# Fitting a minibinder to the helical face of SdhE

How do you cover a greasy patch that is surrounded by charge? That is the problem posed by our target, the FAD assembly factor SdhE from Rhodospirillales. Its site sets leucines among lysines, arginines and a few acidic residues, and any polar group that a binder strips of water needs a new partner.

Here is the target: MAESLDIRRKRLKLLSHQRGMLETSLLLRAFAERFLPDLNADGLDRYEAVVDALDNDLMDWIVGKTPPPAHIDPGIIEIIKNIRNET

And here is our starting minibinder, 68 residues long: PTRAERIKARILFGLPIVAEDASPEDYRKLEERAKRIESEEDIKEFFEFLASILGEEEALLFYEFVSN

The two are predicted to dock like this:
Amino acid sequence: MAESLDIRRKRLKLLSHQRGMLETSLLLRAFAERFLPDLNADGLDRYEAVVDALDNDLMDWIVGKTPPPAHIDPGIIEIIKNIRNET
Amino acid sequence: PTRAERIKARILFGLPIVAEDASPEDYRKLEERAKRIESEEDIKEFFEFLASILGEEEALLFYEFVSN
Repeated sequence: MAESLDIRRKRLKLLSHQRGMLETSLLLRAFAERFLPDLNADGLDRYEAVVDALDNDLMDWIVGKTPPPAHIDPGIIEIIKNIRNET
Repeated sequence: PTRAERIKARILFGLPIVAEDASPEDYRKLEERAKRIESEEDIKEFFEFLASILGEEEALLFYEFVSN
């Protein structure tokens, strides 16, 4: 664990904005702008797992086509669903 | 509106910053560099590469956004 939490937040913020699919980029950017500054190390672990997901898998979870697997925090997915419904 | 103003608006509206201004290959290179960030030097190198694609002013605006 050579990375500081500050550097880790910056990296995850960058990765939230730099996705190949427009919709996932918009949703993760919105999540990151609101919640990323306040996540502790455990929260960053949980969010990084979401950021590491393939765009198609992420969208399947968000639209409710498939449930997120055990390593994906369903709380984060529910927040993203709420963001999507608001926009 | 200037290019910098368009980038700032994209930041404010939650739009992808480089989706329209970079090739798919440049976009993938940015993502690969971002995934390997572990230090302040890596962040600086990322934004130097971003500046080569977008311009120094636009990269600085995004850097300031990410750093806040």

All the structures and binding effects we discuss are computed predictions, and none is measured. At each step a script mutates the running best binder, and we compare the variant with that parent.

## Step 1: Asparagine in place of Ser67

We begin on the binder's fourth helix, where Ser67 just grazes target Lys10. With asparagine here, predicted binding is flat against the running best.

Asn67 lies against Lys10 and hydrogen-bonds to it, but an exposed bond may do little more than replace one to water. We keep the serine.

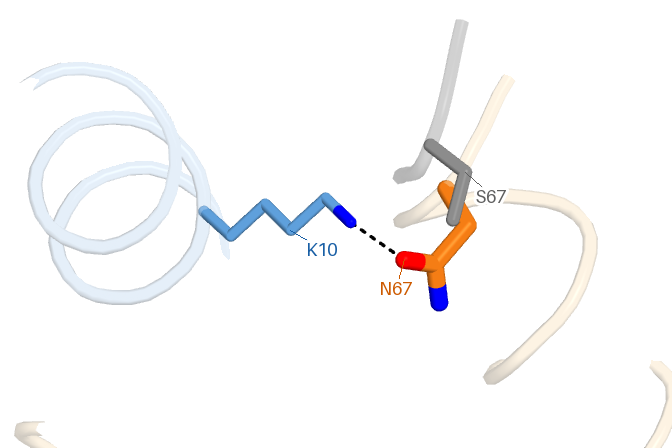
Asparagine in place of Ser67 beside target Lys10, with the old side chain gray, the new one orange and the target residue blue. Dashes in these pictures mark polar contacts in a single prediction; only those that persist from model to model count as bonds in the text.

## Step 2: Lysine in place of Arg28

Arg28, on helix 2, has no lasting contact with the target. After this mutation, the binder is expected to match the running best in affinity.

Lysine keeps the charge and finds no partner either, which probably explains the tie. Arg28 stays.

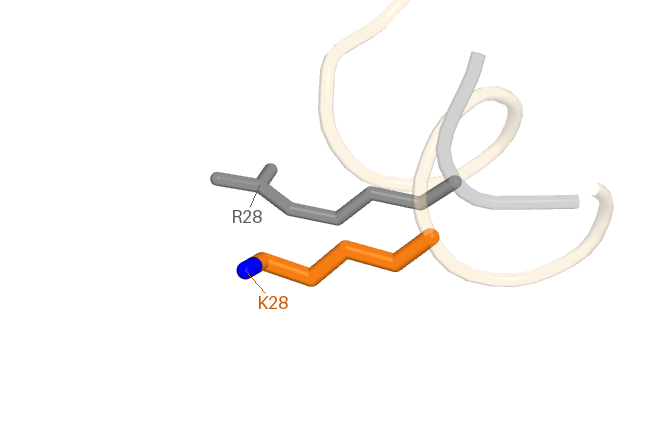
Lysine in place of Arg28, with no target residue near enough to draw.

## Step 3: Lysine in place of Ile11, phenylalanine in place of Leu30, arginine in place of Phe62

Ile11, on helix 1, makes a backbone hydrogen bond to target Arg29. Leu30, on helix 2, has no regular partner, and Phe62, on helix 4, rests on target Leu14 and His17. In silico, the variant's affinity is on par with the running best.

None of the new residues holds a contact. Elsewhere, binder Ile17 settles onto target His17, while binder Ile43 leaves target Ile7. The packing of Phe62 appears replaceable, but nothing is carried forward.

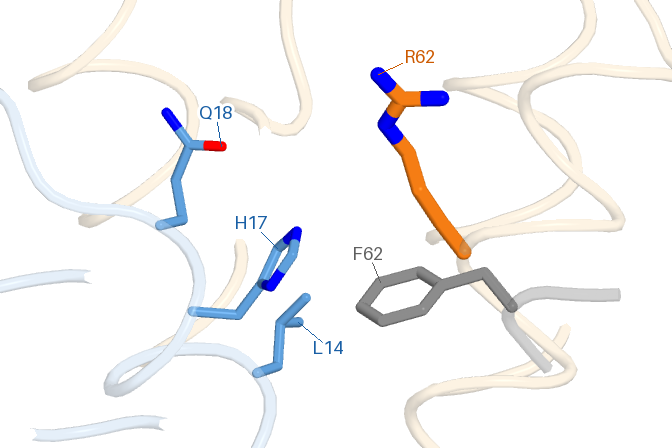
Arginine in place of Phe62, with target Leu14, His17 and Gln18.

## Step 4: Tyrosine in place of Leu30, aspartate in place of Ile37, threonine in place of Ser67

Leu30 and Ser67 hardly engage the target, whereas Ile37, in a loop, leans on target Arg11 and makes a backbone hydrogen bond to it. These mutations loosen the binder's modelled grip.

No reliable bound structure emerges. Aspartate might seem a natural partner for arginine, but it may sacrifice packing along that side chain's hydrocarbon stem. We cannot separate the three effects.

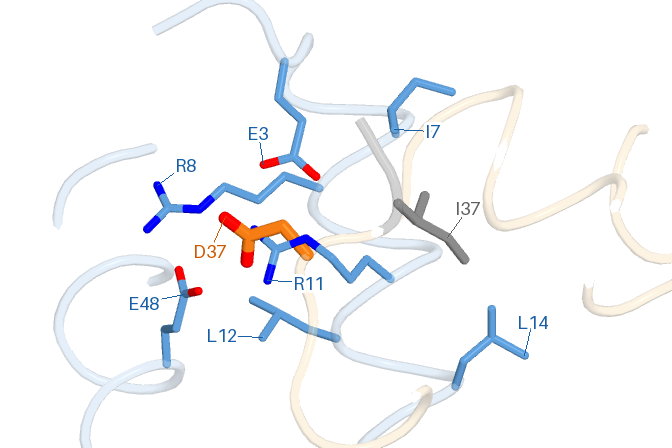
Aspartate in place of Ile37, overlaid on the earlier pose near target Ile7, Arg11 and Leu14.

## Step 5: Tyrosine in place of both Glu31 and Phe62

Glu31, on helix 2, brushes target Leu15 and Gln18, and binder Phe62 covers target Leu14 and His17. With both tyrosines, computed binding is level with the running best.

Tyr31 packs against target Leu15, and Tyr62 trades its packing for a hydrogen bond to target Gln18. Binder Lys35 gains a salt bridge to target Asp52, but binder Phe65 lets go of target Lys13. Gains and losses plausibly cancel, and we keep the starting design.

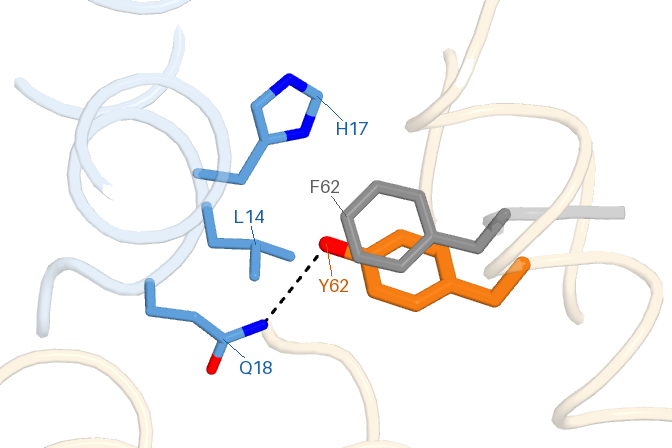
Tyrosine in place of Phe62, with target Leu14, His17 and Gln18.

## Step 6: Leucine in place of Glu40, glutamate in place of Phe65

Glu40, on helix 3, touches target Ile7 and forms a salt bridge with target Lys10, though it sits near the like charge of target Asp6. Phe65, on helix 4, lies on target Lys13 and His17, with a backbone hydrogen bond to the lysine. After these mutations, the binder is predicted to lose affinity.

Its placement becomes uncertain. Losing either the salt bridge or the aromatic ring could be responsible.

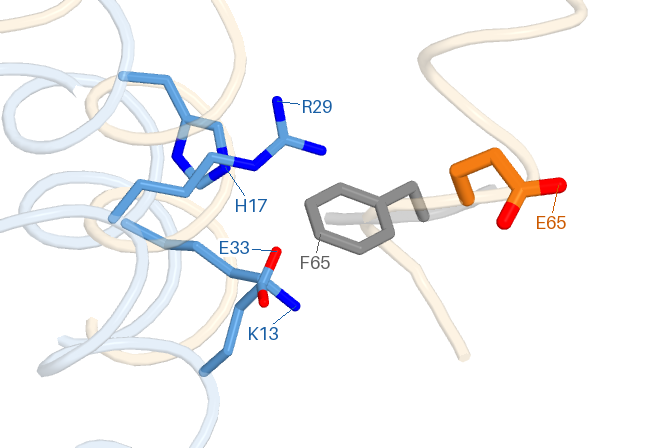
Glutamate in place of Phe65, overlaid on the earlier pose near target Lys13, His17, Arg29 and Glu33.

## Step 7: Tyrosine in place of Phe62, valine in place of Phe65, isoleucine in place of Val66

Together, these helix 4 residues cover target Lys10, Lys13, Leu14 and His17. Computed affinity declines relative to the running best.

We have no trustworthy contacts to read. Since Tyr62 is tolerated in step 5, suspicion falls on positions 65 and 66, perhaps because valine lacks phenylalanine's reach.

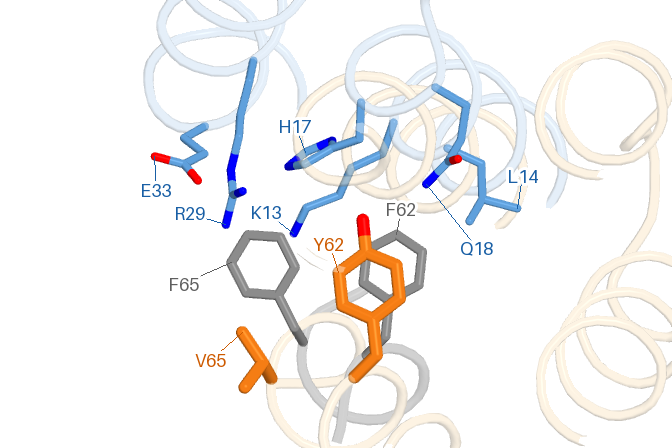
Valine in place of Phe65 and tyrosine in place of Phe62, overlaid on the earlier pose near target Lys13, Leu14 and His17.

## Step 8: Tyrosine in place of Lys35, aspartate in place of both Ile37 and Asn68

Lys35, on helix 2, rests on target Leu15. Binder Ile37 holds target Arg11, and the binder's terminal Asn68 skims target Lys13. So altered, the binder has a looser predicted grip.

It finds no convincing position on the target. Asp37 is shared with step 4, which suggests, without proving, that this position prefers a nonpolar side chain.

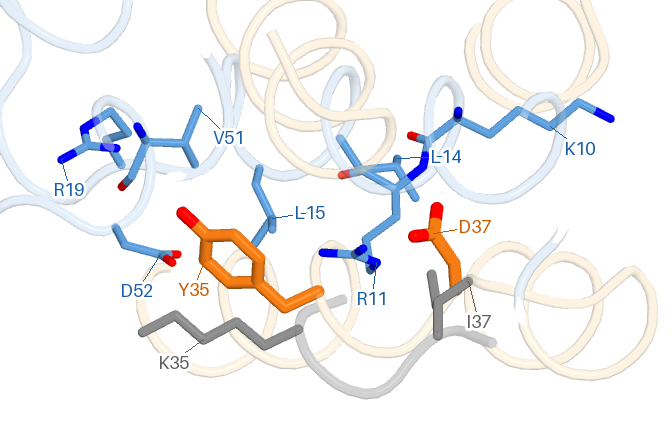
Aspartate in place of Ile37 and tyrosine in place of Lys35, overlaid on the earlier pose near target Arg11, Leu15 and Asp52.

## Step 9: Glutamine in place of Ile17

Binder Ile17, in the loop after helix 1, only lightly touches target His17 and Gln18. With glutamine here, predicted binding is down against the running best.

The bound arrangement becomes doubtful, and this time a single mutation is responsible. Such faint contacts hardly explain it; perhaps isoleucine helps shape the loop.

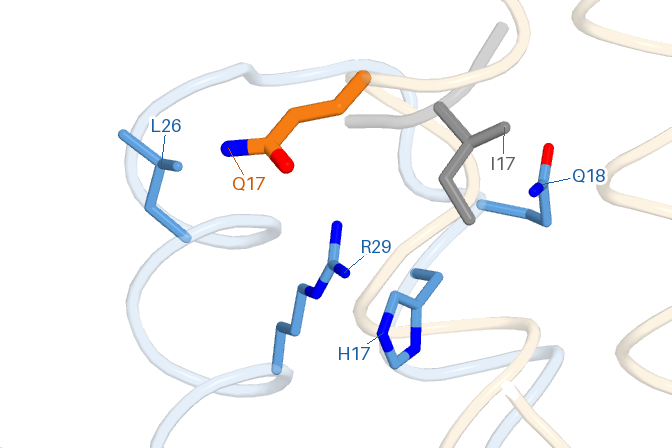
Glutamine in place of Ile17, overlaid on the earlier pose near target His17 and Gln18.

## Step 10: Glutamate in place of Leu30, aspartate in place of Ala34

Both sit on helix 2, where Leu30 has no steady partner and Ala34 nestles against target Leu15. After these mutations, the binder is expected to show a loss in affinity.

The complex cannot be modelled with confidence. Pressing a carboxylate against leucine is a plausible cost, though either mutation could contribute. The starting design is still our running best.

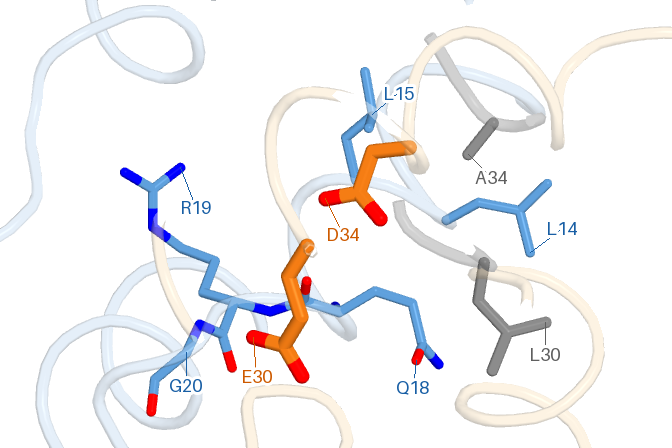
Aspartate in place of Ala34 and glutamate in place of Leu30, overlaid on the earlier pose near target Leu14, Leu15 and Gln18.

## Step 11: Threonine in place of Val18

Val18, in the binder's first loop, makes glancing contact with target Gln18. In silico, the variant's affinity improves over the running best.

Thr18 has no persistent contact, although binder Phe65 now reaches target Arg29. Threonine is valine's near twin in shape but more polar, so it may suit the loop better; the contacts don't settle the cause. We carry Thr18 forward.

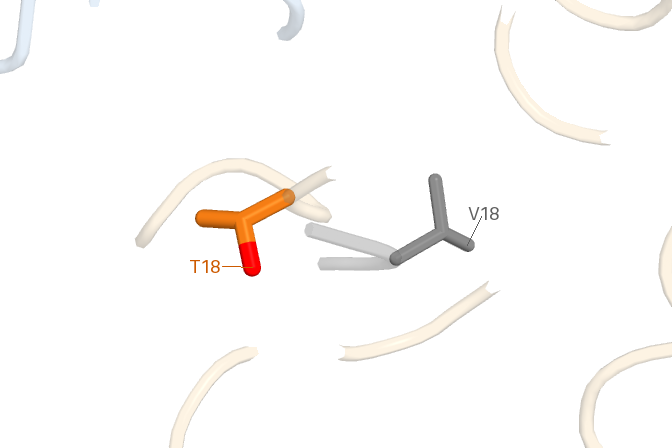
Threonine in place of Val18, with the old binder overlaid on the new pose and no target residue close enough to draw.

## Step 12: Asparagine in place of Phe13, leucine in place of Phe62, tyrosine in place of Phe65

Phe13, on helix 1, grazes target Arg29, and binder Phe62 covers target Leu14 and His17. Binder Phe65 now lies against target His17, Arg29 and Glu33, keeping its backbone bond to target Lys13. These mutations greatly tighten the predicted grip.

Tyr65 retains those contacts, packs against Lys13, and hydrogen-bonds to Arg29 and Glu33. Leu62 touches only target His17, and Asn13 has no steady partner. Tyrosine's hydroxyl, able to both donate and accept, is a likely contributor, but this step doesn't isolate it. All three mutations go forward.

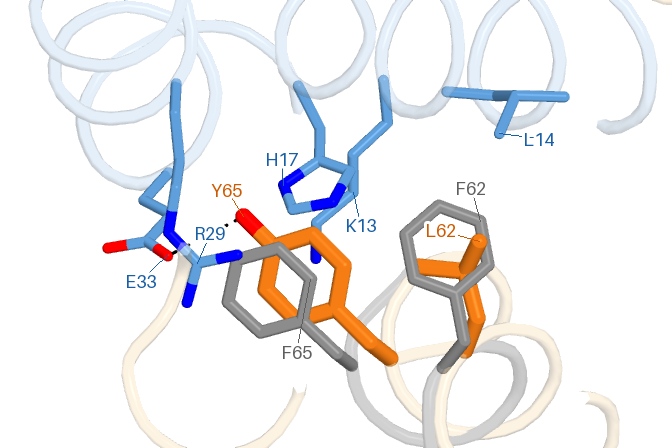
Tyrosine in place of Phe65 and leucine in place of Phe62, with target Lys13, Leu14, His17, Arg29 and Glu33.

## Step 13: Tyrosine in place of Glu38, asparagine in place of Glu58

Glu38, in the loop after helix 2, brushes target Glu3 and Ile7. Binder Glu58, on helix 4, makes no lasting contact. With this pair, modelled binding is up on the running best.

Tyr38 lies against target Glu3 and Arg11. Binder Lys35 regains target Leu15, while binder Ile43 loses target Ile7. Added packing and less negative charge near Glu3 may both help, though Asn58's share is unknown. We keep both.

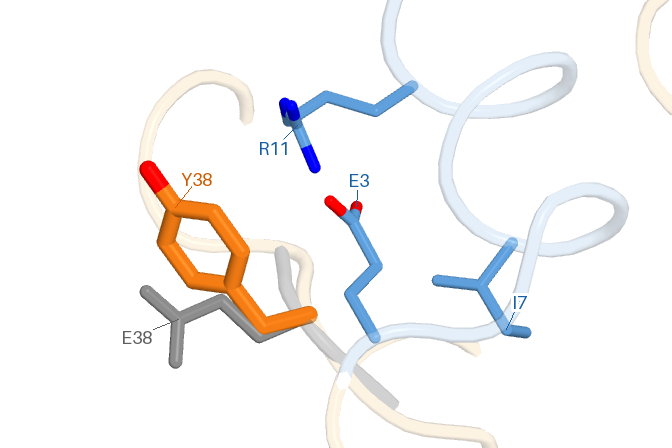
Tyrosine in place of Glu38, with target Glu3, Ile7 and Arg11.

## Step 14: Alanine in place of Leu15

This is the binder's own Leu15, in its first loop, which makes a backbone hydrogen bond to target His17. After the mutation, the binder is predicted to show a large loss in affinity.

The bond survives, but binder Pro16 loses target Leu22, binder Lys35 loses target Leu15, and binder Tyr65 loses its hydrogen bond to target Arg29. The leucine's bulk probably braces the loop and, through it, the wider interface. Leucine stays.

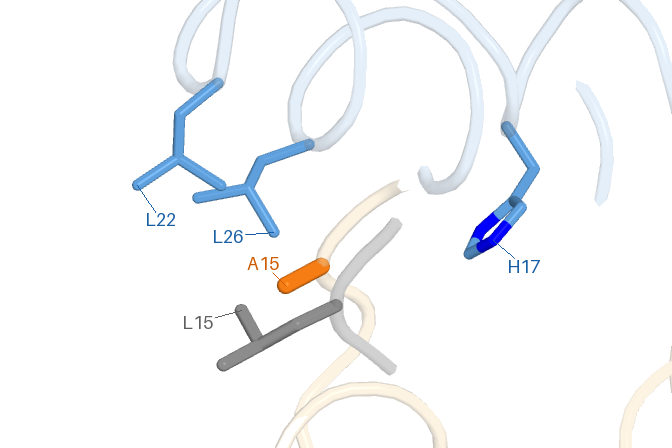
Alanine in place of binder Leu15, with target His17, Leu22 and Leu26.

## Step 15: Phenylalanine in place of Pro16, leucine in place of Tyr63, alanine in place of Ser67

Pro16, in the same loop, fits against target Gln18, Leu22 and Ser25. On helix 4, binder Tyr63 and Ser67 skim target Lys10. Computed affinity declines steeply relative to the running best.

No dependable binding mode appears. Losing proline's compact, rigid ring is a reasonable suspect, but the other mutations may matter too.

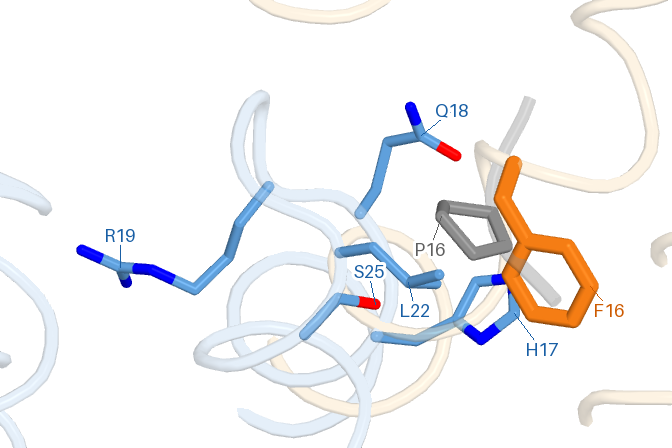
Phenylalanine in place of Pro16, overlaid on the earlier pose near target Gln18, Leu22 and Ser25.

## Step 16: Glutamate in place of Ala34, isoleucine in place of Phe46, phenylalanine in place of Tyr65

Ala34 now shares target Leu14 with Phe46 of the binder's helix 3, while binder Tyr65 hydrogen-bonds to target Arg29 and Glu33. These mutations loosen the modelled grip severely.

The new contacts are too uncertain to interpret. Since earlier designs dock with Phe65, the missing hydroxyl is unlikely to be the whole story, and disturbed packing around Leu14 may add to it.

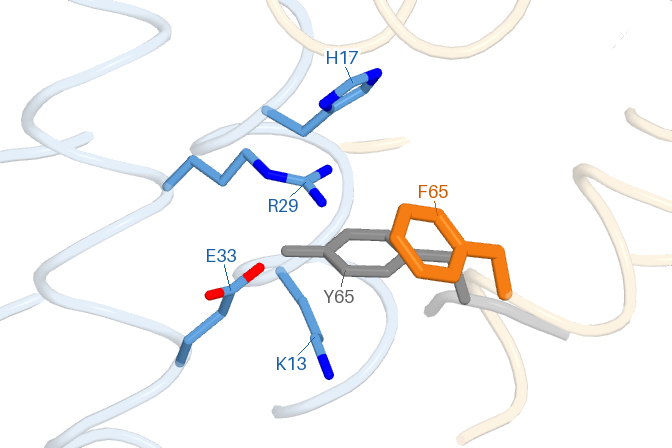
Phenylalanine in place of Tyr65, overlaid on the earlier pose near target Lys13, His17, Arg29 and Glu33.

## Step 17: Tyrosine in place of Pro16, glutamine in place of Ala34, tryptophan in place of Tyr65

Pro16 sits on target Gln18, Leu22 and Ser25, binder Ala34 on target Leu14, and binder Tyr65 among target Lys13, Arg29 and Glu33. With these mutations, predicted binding is far below the running best.

The binder docks differently. Tyr16 and Gln34 hold no contacts, and Trp65 moves to target Leu14 and Gln18, hydrogen-bonding to the latter. The larger side chains may not fit the previous arrangement, and none is kept.

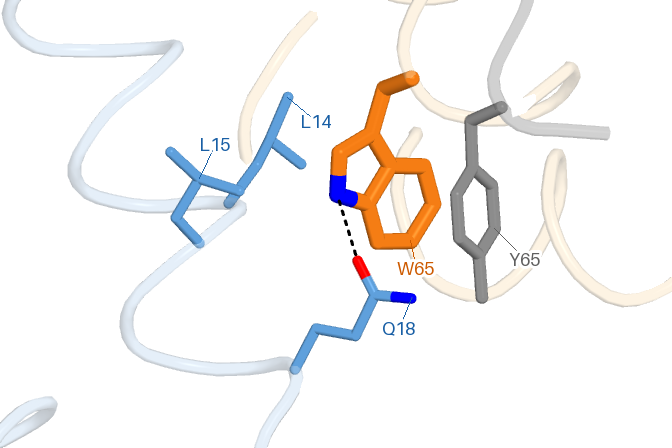
Tryptophan in place of Tyr65, with the old binder overlaid on the new pose near target Leu14, Leu15 and Gln18.

## What SdhE asks of a binder

The best design overall comes from step 13: PTRAERIKARILNGLPITAEDASPEDYRKLEERAKRIYSEEDIKEFFEFLASILGEENALLLYEYVSN

It carries Asn13, Thr18, Tyr38, Asn58, Leu62 and Tyr65. Its interface is confidently modelled, and its predicted binding is far better than the starting design's.

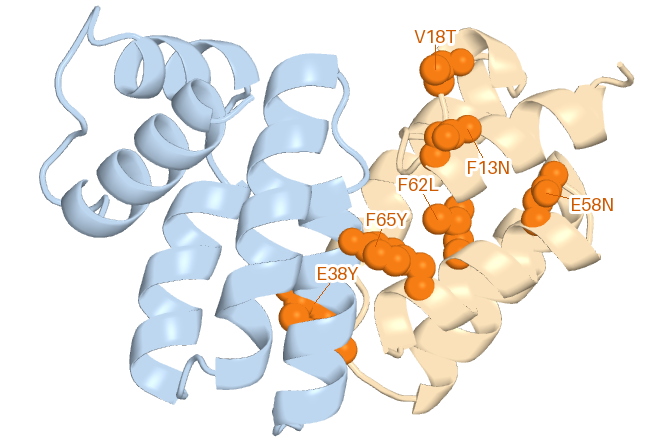
The final complex, with the target pale blue, the binder pale orange and side chains that differ from the start as orange spheres.

At the center, the predictions favor nonpolar cover for target Leu14, supplied by the binder's small Ala34, aromatic Phe46 and Val66. Around it, they favor hydrocarbon laid along the target's charged side chains, with binder Ile37 and Tyr38 on target Arg11 and binder Ile43 on target Lys10. At binder position 65, they favor designs with tyrosine, whose ring packs while its hydroxyl can reach target Arg29 and Glu33.

In the binder's first loop, which meets target His17 and Gln18 through backbone hydrogen bonds, they favor bulky Leu15, compact Pro16, nonpolar Ile17 and polar Thr18. Position 62 appears forgiving.

The clearest things to avoid, each shown by a single mutation, are trimming binder Leu15 to alanine and making Ile17 polar. Combined mutations also argue, less firmly, against aromatics at 16, larger polar residues at 34, aspartate at 37, and glutamate, valine or tryptophan at 65. In these predictions, a binder does best when it keeps the greasy patch covered, keeps its loop supported, and puts its polar groups at the rim.